The starting design is an 87-residue, three-helix minibinder that lays its first two helices against a largely helical face of a bacterial integrase. All structures and changes in binding described here come from computational modelling of the interface, not from measurement.

Target sequence: MENWRWGRCESALRDYNDIDTYIKKIEEEIRVPYHEPDLNADIKGTRTDSDMMFDTMWTIQTHDAINQLRRKKQVITELLNECDDDTEIIIRELYLKKWPRFTLNGLVDQQIISCGRNKAIKLRRKFFEELDRELEIKTKVKL

Starting binder sequence: SDERERERQLRRDLTLLELIAQRADGVRSFINRENPGASEADLRRFVERLRDFLHREAAKESEAVRRAADREVEALRREVDRILANR

Here is the predicted structure of the unmutated complex.
């Protein structure tokens, strides 16, 4: 796996627990602008077609951004649910924790996972390769 | 550790920088493609709506994130000037 693909996967994992915070910020700061029709406003024209088109674009873009963040979270969640226990511990302890307490070798040496070093390296690589593939397909590359 | 906190802050900054760029690109596409006949007041208002949004998103963030938001807004203001000059 190329270094830049590895780095992109690592960045996605480290953002995983913050995704809901990003979504909440976007939802709280953006609302679909709606004005109930005022009979006099309809006669006078209180809002331009350009404003309505911008509001529509803004709303669509907001939903697209939220949906891409949701898909990113869903991909990682599904991979964690589908992988074996040793893989899940490796990913959670090294990449998802805010304050990692172990290295990969530490997980092996302290018997926190049940496999040896060579297997642990292969399990992590397999997860990253699956994550890279899923991110490319489901999140349209550049978020 | 301080090194881990700096690394975490950098990653958070990069995610916000991507969101800022995506929003700015959306407004750029809109002002150039979907609404070429909009008035000068409309075009400037659309850029200011982006600025207001980015200001709220960047309010508690690093100086680098705030500067990136300001650069995108200024680039869009220059784009509006270019559009109006070509009318």
């Amino acid at each position: 796996m190329e270094n830049w693909r590895w780095g992109r996967c690592e960045s996605a994992l480290r953002d995983y627990n913050d995704i809901d915070t990003y979504i909440k910020k976007i939802e709280e700061e953006i609302r679909v602008p709606y004005h109930e029709p005022d009979l006099n406003a309809d006669i006078k024209g209180t809002r331009t077609d350009s404003d309505m088109m911008f509001d529509t674009m803004w709303t669509i873009q907001t939903h697209d951004a939220i949906n891409q963040l949701r898909r990113k979270k869903q991909v990682i969640t599904e991979l964690l649910n589908e992988c074996d226990d040793d893989t899940e511990i490796i990913i959670r302890e090294l990449y998802l924790k805010k304050w990692p307490r172990f290295t990969l070798n530490g997980l092996v040496d302290q018997q926190i996972i049940s496999c040896g070093r060579n297997k642990a390296i292969k399990l992590r690589r397999k997860f990253f390769e699956e994550l890279d593939r899923e991110l490319e397909i489901k999140t349209k590359v550049k978020l | 550790s301080d090194e881990r906190e700096r690394e975490r802050q950098l990653r958070r900054d990069l995610t916000l920088l991507e969101l800022i760029a995506q929003r700015a690109d959306g407004v750029r596409s809109f002002i150039n493609r979907e609404n070429p006949g909009a008035s000068e007041a409309d075009l400037r208002r659309f850029v200011e709506r982006l600025r207001d949004f980015l200001h709220r998103e960047a309010a508690k963030e690093s100086e680098a994130v705030r500067r990136a938001a300001d650069r995108e807004v200024e680039a869009l203001r220059r784009e509006v000037d270019r559009i109006l000059a070509n009318r």

Residues belong to the binder unless marked as the target's. Val27, Phe30, Phe46, Leu50 and Phe53 cover a hydrophobic patch formed by target Met53, Phe54, Met57 and Trp58. Around it, Arg45, Arg49, Arg56 and Glu61 form salt bridges with target Asp51, Asp55, Glu29 and Lys25, respectively. Helix 1 begins beside the target loop spanning Lys98 to Pro100. Each variant is compared with the working design, the best-ranked sequence up to that point.

## Variant 1: position 5

The edit is glutamate 5 to aspartate, in helix 1, where the glutamate rests against target Trp99. It is predicted to make binding essentially no different and is not kept. The shorter Asp5 only grazes that tryptophan, suggesting that the contact contributes little.

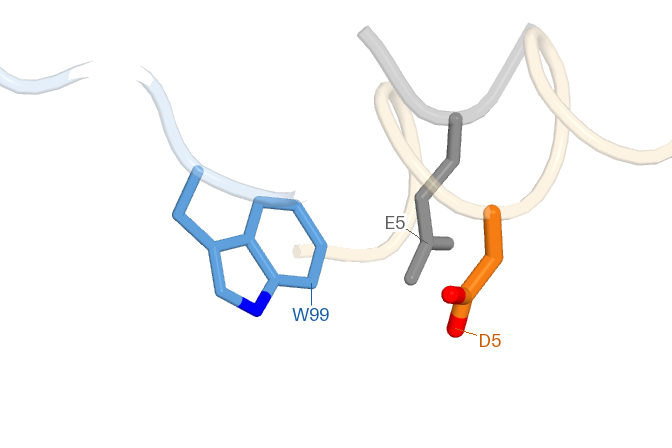
Glutamate 5 to aspartate near target Trp99, with the old side chain in gray, the new in orange and the target in blue. Only one of the repeated predictions is pictured each time, with dashes for its possible hydrogen bonds; only those that persist from model to model count as bonds in the text.

## Variant 2: position 42

Aspartate 42 to tyrosine removes a helix 2 charge lying close to the similarly charged target Asp51. The predicted effect on binding is negative, so Asp42 stays. The variant cannot be placed reliably on the target, leaving no contacts to explain the loss.

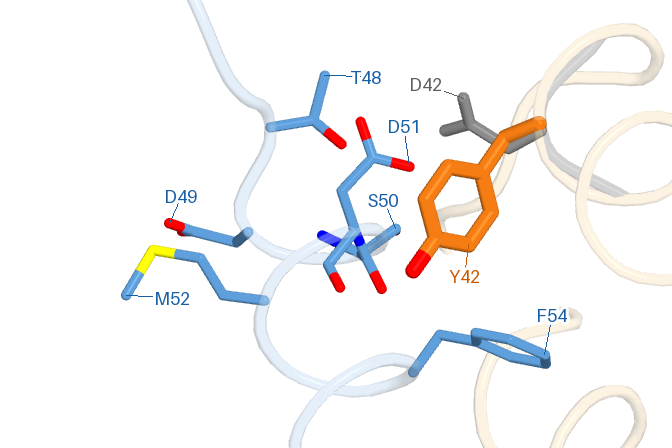
Aspartate 42 to tyrosine, overlaid on the earlier pose, near target Thr48, Ser50 and Asp51.

## Variant 3: position 57

Glutamate 57 to alanine trims a helix 2 side chain that leans on target Lys25. The edited binder is predicted to bind better and becomes the working design. Ala57 hydrogen-bonds to that lysine through its backbone, and Val27 gains contact with target Trp58. A small, neutral residue may let the helix settle more favorably.

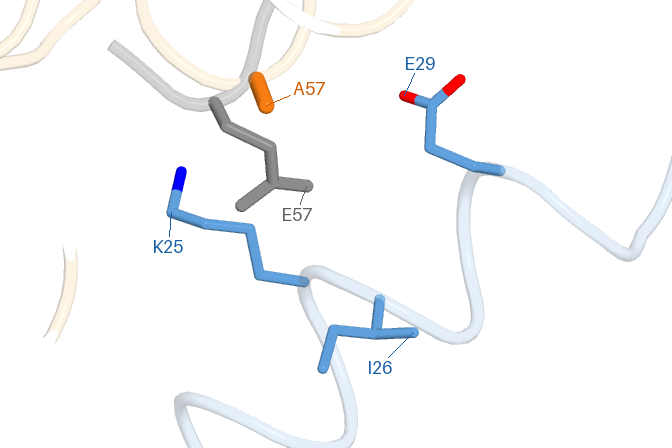
Glutamate 57 to alanine, with target Lys25, Ile26 and Glu29.

## Variant 4: position 12

Arginine 12 to histidine alters a helix 1 residue that touches target Tyr22 and sits near the positive charge of target Lys25. Neither the variant nor the working design is predicted to be the better binder, and Arg12 stays. His12 keeps the tyrosine contact, adds a hydrogen bond to it and avoids the like-charge pairing, apparently for little net benefit.

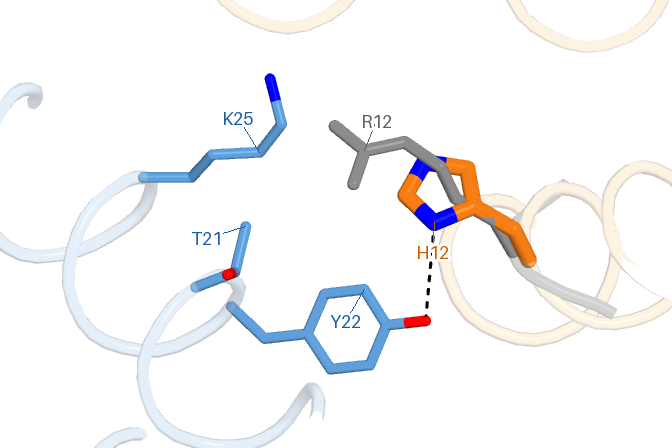
Arginine 12 to histidine, with target Thr21, Tyr22 and Lys25.

## Variant 5: position 53

Phenylalanine 53 to histidine changes a helix 2 ring lying against target Glu29 and Trp58. The edit leaves modelled binding about the same and is set aside. His53 both touches and hydrogen-bonds to target Trp58, while the binder shifts, gaining contact with target Val141 and Leu143 and losing it with target Arg14. A polar ring seems an adequate substitute.

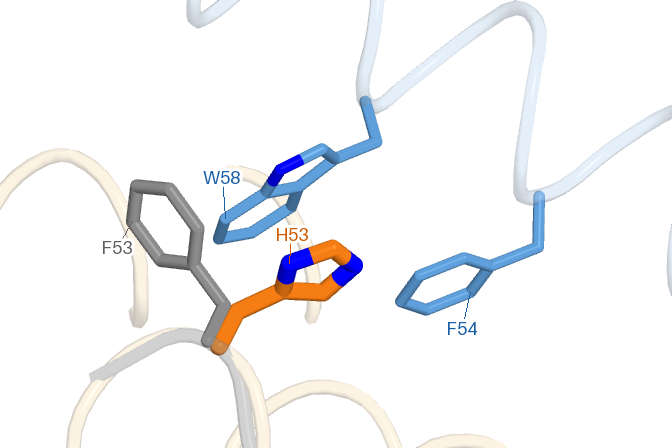
Phenylalanine 53 to histidine, with target Phe54 and Trp58 and the earlier binder overlaid on the new pose.

## Variant 6: position 56

Arginine 56 to proline replaces the helix 2 residue that forms a salt bridge with target Glu29. The computed outlook for binding is positive, and Pro56 joins Ala57 in the working design. The proline makes no lasting target contact, but the binder repositions: Arg23 now pairs with target Glu29, and Phe53 reaches target Phe54. Proline usually disturbs helices, so the gain may come from a reshaped backbone, from removing a competing arginine, or both.

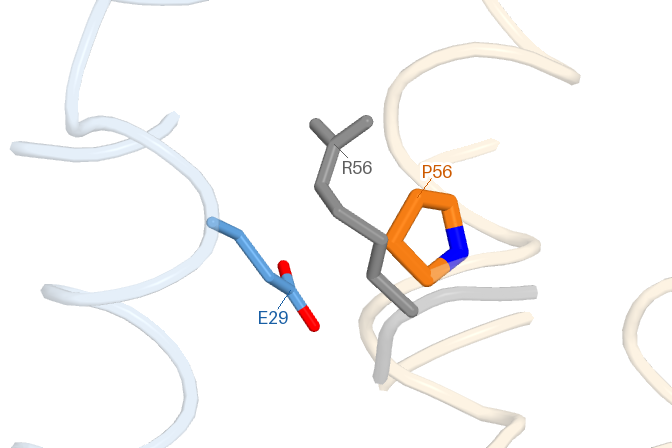
Arginine 56 to proline, with target Glu29.

## Variant 7: position 4

Arginine 4 to isoleucine affects the start of helix 1, where the arginine touches target Trp99 and hydrogen-bonds to the backbone of target Pro100. The binder is expected to bind much as before, and Arg4 is retained. Ile4 keeps only the tryptophan contact, so the hydrogen bond appears dispensable.

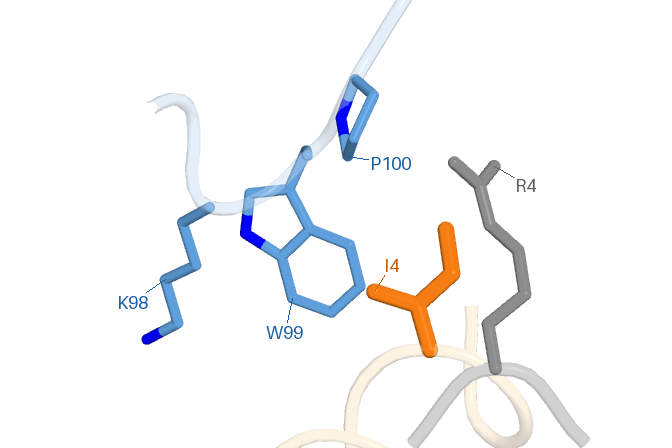
Arginine 4 to isoleucine, with target Lys98, Trp99 and Pro100.

## Variant 8: position 16

Leucine 16 to tryptophan enlarges a helix 1 residue resting on target Tyr22. Of the two, the working design is predicted to be much the better binder. Trp16 lies against target Lys25 instead, Arg23 loses its salt bridge to target Glu29, and Val27 leaves target Trp58. The bulky ring probably disturbs the seating of the helix farther along.

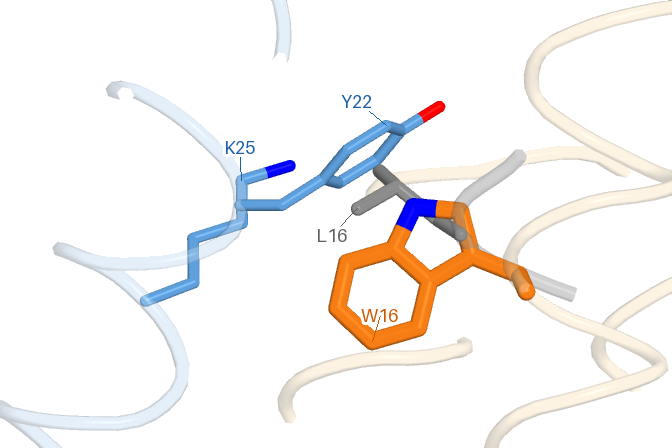
Leucine 16 to tryptophan, with target Tyr22 and Lys25.

## Variant 9: position 23

Arginine 23 to serine shortens a helix 1 residue that pairs with target Glu29, lies against target Trp58 and Thr62, and hydrogen-bonds to that threonine and the backbone of target Gln61. The edit makes predicted binding much weaker and is dropped. No dependable binding arrangement emerges, plausibly because serine has neither the reach nor the charge for these interactions.

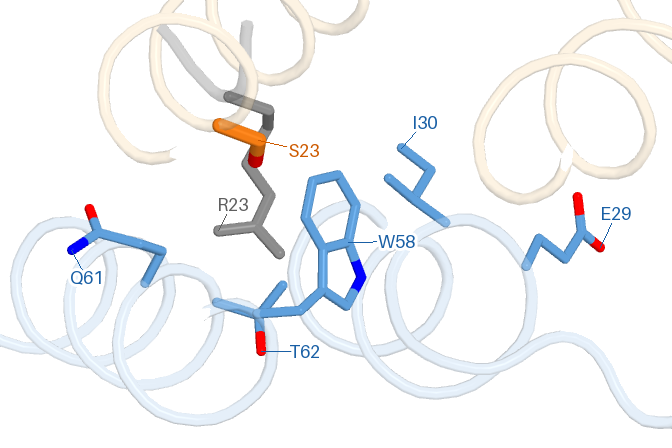
Arginine 23 to serine, with target Glu29, Trp58, Gln61 and Thr62.

## Variant 10: position 45

The edit is arginine 45 to tryptophan, in helix 2. The arginine forms a salt bridge with target Asp51 and touches target Ser50 and Arg47, despite the latter's like charge. The modelled effect on binding is unfavorable, so Arg45 stays. Trp45 rests against the aspartate but cannot pair with its charge, suggesting that the salt bridge outweighs the nearby repulsion.

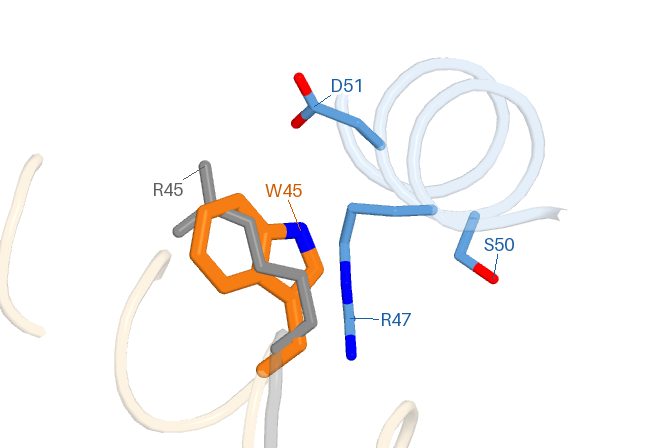
Arginine 45 to tryptophan, with target Arg47, Ser50 and Asp51.

## Variant 11: position 30

Phenylalanine 30 to valine removes a helix 1 ring nestled among target Met53, Phe54 and Met57. The resulting binder is predicted to bind far worse and is discarded. Its position on the target is uncertain, but valine is probably too small to cover this patch, and its branched side chain is less suited to a helix.

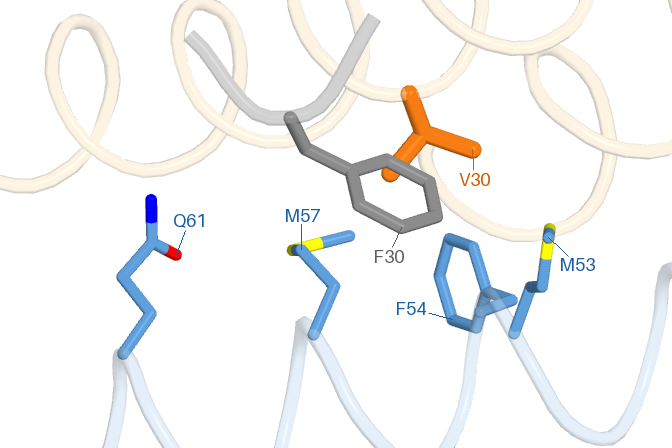
Phenylalanine 30 to valine, with target Met53, Phe54, Met57 and Gln61.

## Variant 12: position 49

Arginine 49 to valine changes a helix 2 residue that touches target Asp51 and Phe54 and pairs with target Asp55. The prediction favors neither variant nor working design, so Arg49 remains. The binder shifts, and Val49 meets target Phe54 and Trp58. Hydrophobic contact and new hydrogen bonds elsewhere may offset the salt bridges lost here and at Arg23.

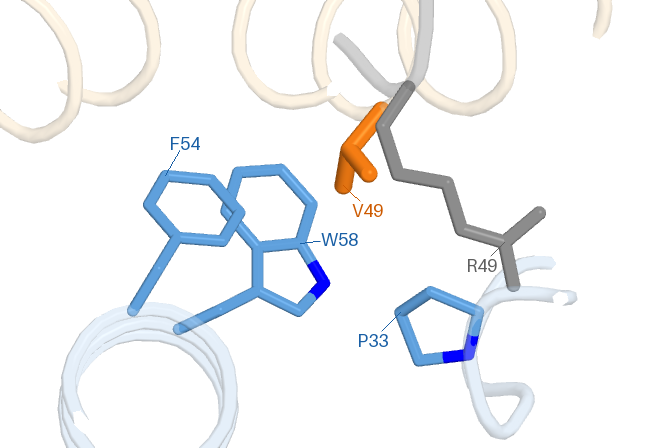
Arginine 49 to valine, with target Pro33, Phe54 and Trp58 and the earlier binder overlaid on the new pose.

## Variant 13: position 53

Phenylalanine 53 to serine removes a ring that now lies against target Phe54, Asp55 and Trp58. The edit is computed to weaken binding and is not kept. Ser53 reaches only the tryptophan. Since histidine is tolerated in an earlier working design, this site seems to need a ring's bulk more than strict hydrophobicity.

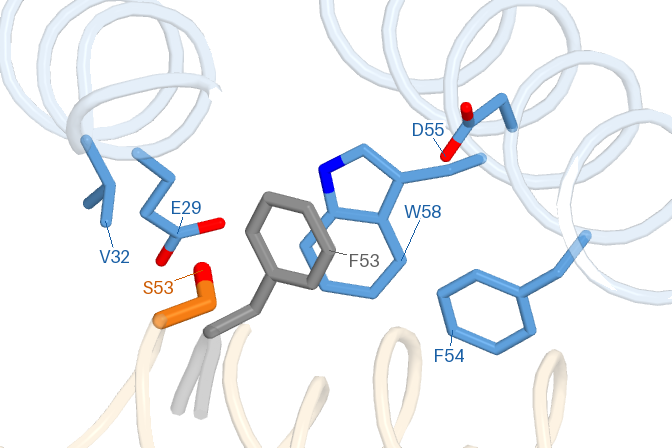
Phenylalanine 53 to serine, with target Phe54, Asp55 and Trp58.

## Variant 14: position 23

Arginine 23 to alanine leaves a methyl group in place of the side chain that engages target Glu29, Trp58, Gln61 and Thr62. The predicted outlook for binding is strongly negative, and Arg23 stays. As with serine, the complex cannot be modelled with confidence. Alanine favors helices, so the missing arginine interactions are the likelier cause of both losses.

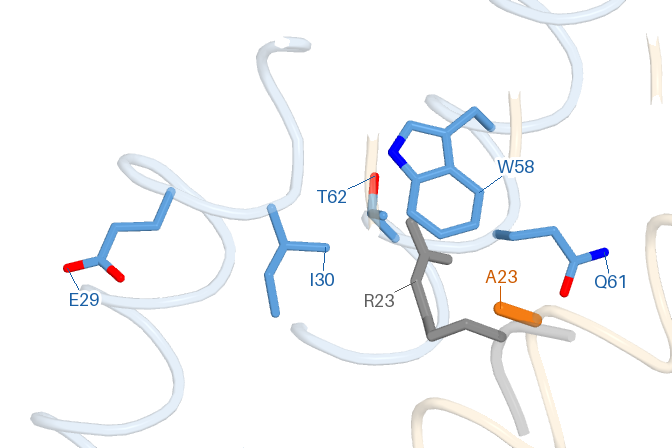
Arginine 23 to alanine, with target Glu29, Trp58, Gln61 and Thr62.

## Variant 15: position 72

Glutamate 72 to phenylalanine alters a helix 3 residue with no persistent target contact. The edited binder is expected to bind far worse and is dropped. It has no reliable placement, and interface contacts do not explain the result. An effect on the binder's own fold is possible.

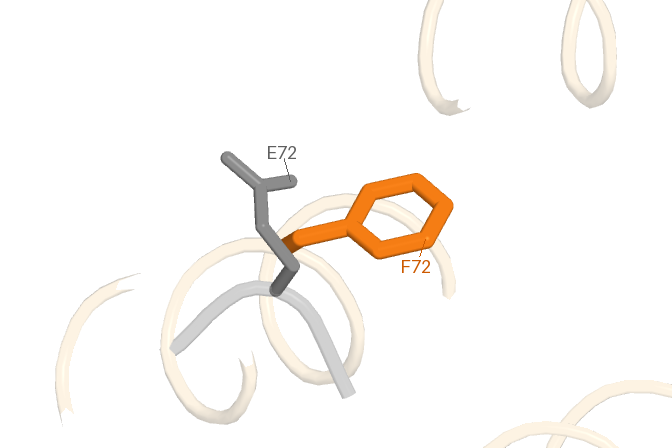
Glutamate 72 to phenylalanine, with no target residue near enough to show.

## Variant 16: position 8

Arginine 8 to tyrosine replaces a helix 1 residue that forms a salt bridge with target Asp18 but also presses against the positively charged target Lys98. Of the two, the variant is predicted to be much the better binder, and Tyr8 enters the working design. The tyrosine touches both target residues and hydrogen-bonds to the aspartate. It probably succeeds by engaging the acid without repelling the lysine.

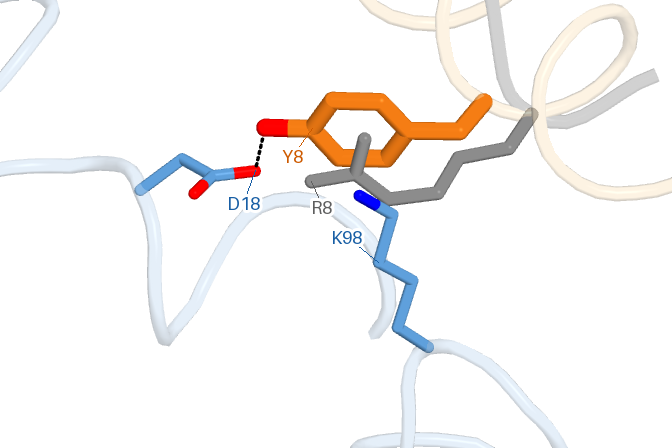
Arginine 8 to tyrosine, with target Asp18 and Lys98.

## Variant 17: position 60

Lysine 60 to glycine changes a residue in the loop after helix 2 that makes no sustained target contact. The edit makes modelled binding much weaker, so Lys60 stays. Gly60 also lacks a target partner, but Arg45 loses contact with target Ser50, and Phe46 with target Met53. A more flexible loop may hold helix 2 less firmly.

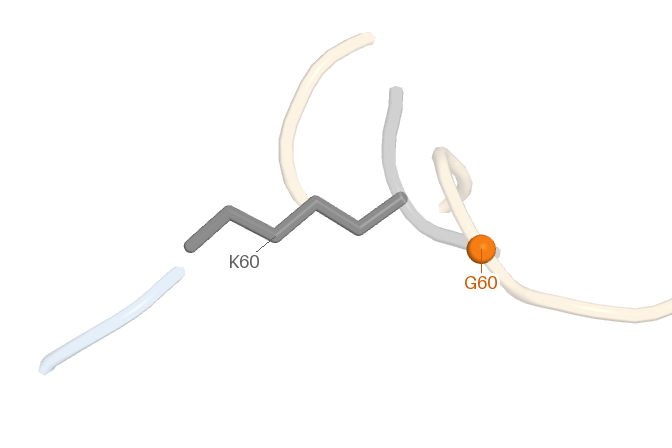
Lysine 60 to glycine, with no target residue close enough to draw.

## Variant 18: position 56

Proline 56 to arginine restores the starting residue where the proline has no regular target partner. The computed effect on binding is strongly unfavorable, and Pro56 is retained. The binder shifts, and Arg56 reclaims target Glu29 while Arg23 loses it. This mirrors variant 6 and fits competition between the arginines. However, variant 12 loses the same Arg23 salt bridge without penalty, so overall positioning probably matters too.

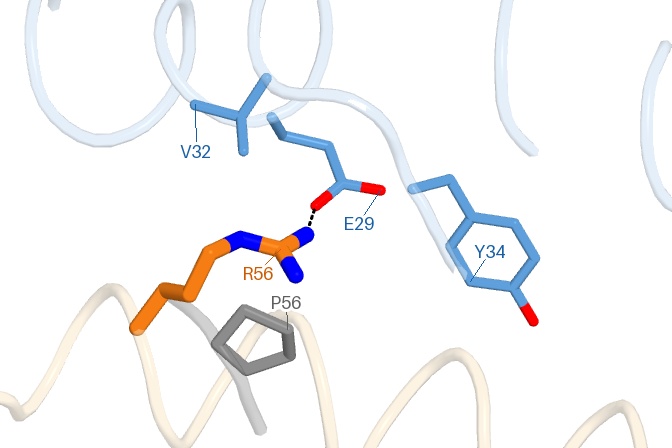
Proline 56 to arginine, with target Glu29, Val32 and Tyr34.

## Variant 19: position 35

Asparagine 35 to methionine lengthens a residue in the loop after helix 1 that only brushes target Met53. The binder is predicted to bind about as well as before, and the edit is not kept. Met35 makes fuller contact with that methionine while Phe46 loses target Ser50, apparently an even exchange.

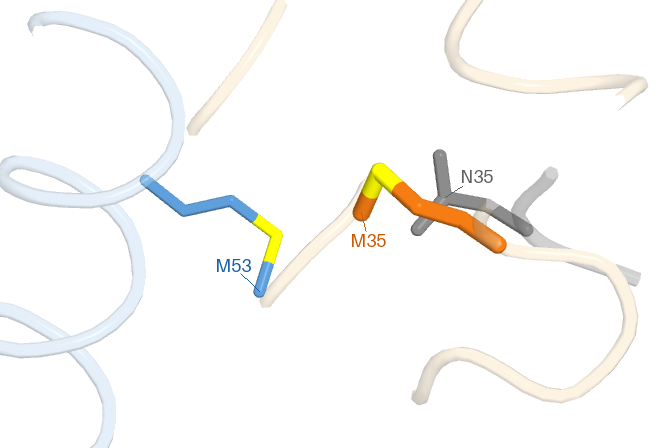
Asparagine 35 to methionine, with target Met53.

## The best-ranked design and the target's preferences

The best-ranked design is variant 16, which combines glutamate 57 to alanine, arginine 56 to proline and arginine 8 to tyrosine. Its interface is modelled with confidence, and it is predicted to bind far better than the starting design.

Final binder sequence: SDEREREYQLRRDLTLLELIAQRADGVRSFINRENPGASEADLRRFVERLRDFLHPAAAKESEAVRRAADREVEALRREVDRILANR

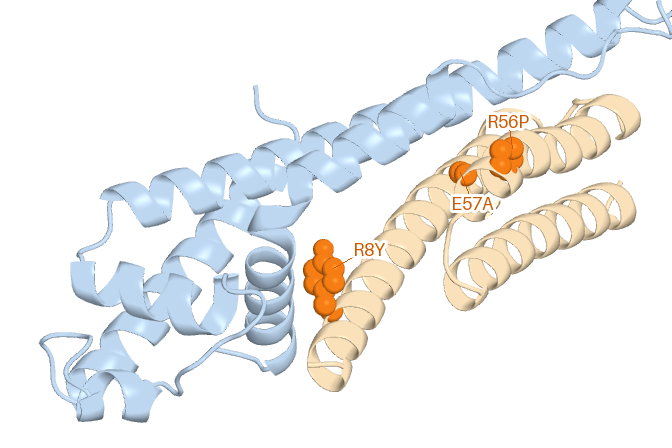
The final complex, with the target in pale blue, the binder in pale orange and the side chains that differ from the start as orange spheres.

The predictions favor a binder that covers the target's hydrophobic patch with rings at positions 30 and 53 and meets the surrounding acids selectively. Arg23 supplies the length and charge to span target Glu29, Trp58 and Thr62, and Arg45 complements target Asp51. Between target Asp18 and Lys98, a neutral, hydrogen-bonding tyrosine at position 8 is preferred to arginine. Near target Lys25 and Glu29, the uncharged Pro56 and Ala57 are favored over the long, charged originals. Positions 4, 5, 12, 35 and 49 tolerate the substitutions tried, without predicted gain.

The predictions argue against small side chains at positions 23, 30 and 53, tryptophan at 16 or 45, tyrosine at 42 and arginine at 56. They also disfavor glycine at 60 and phenylalanine at 72, so positions outside the interface should not be assumed free to change.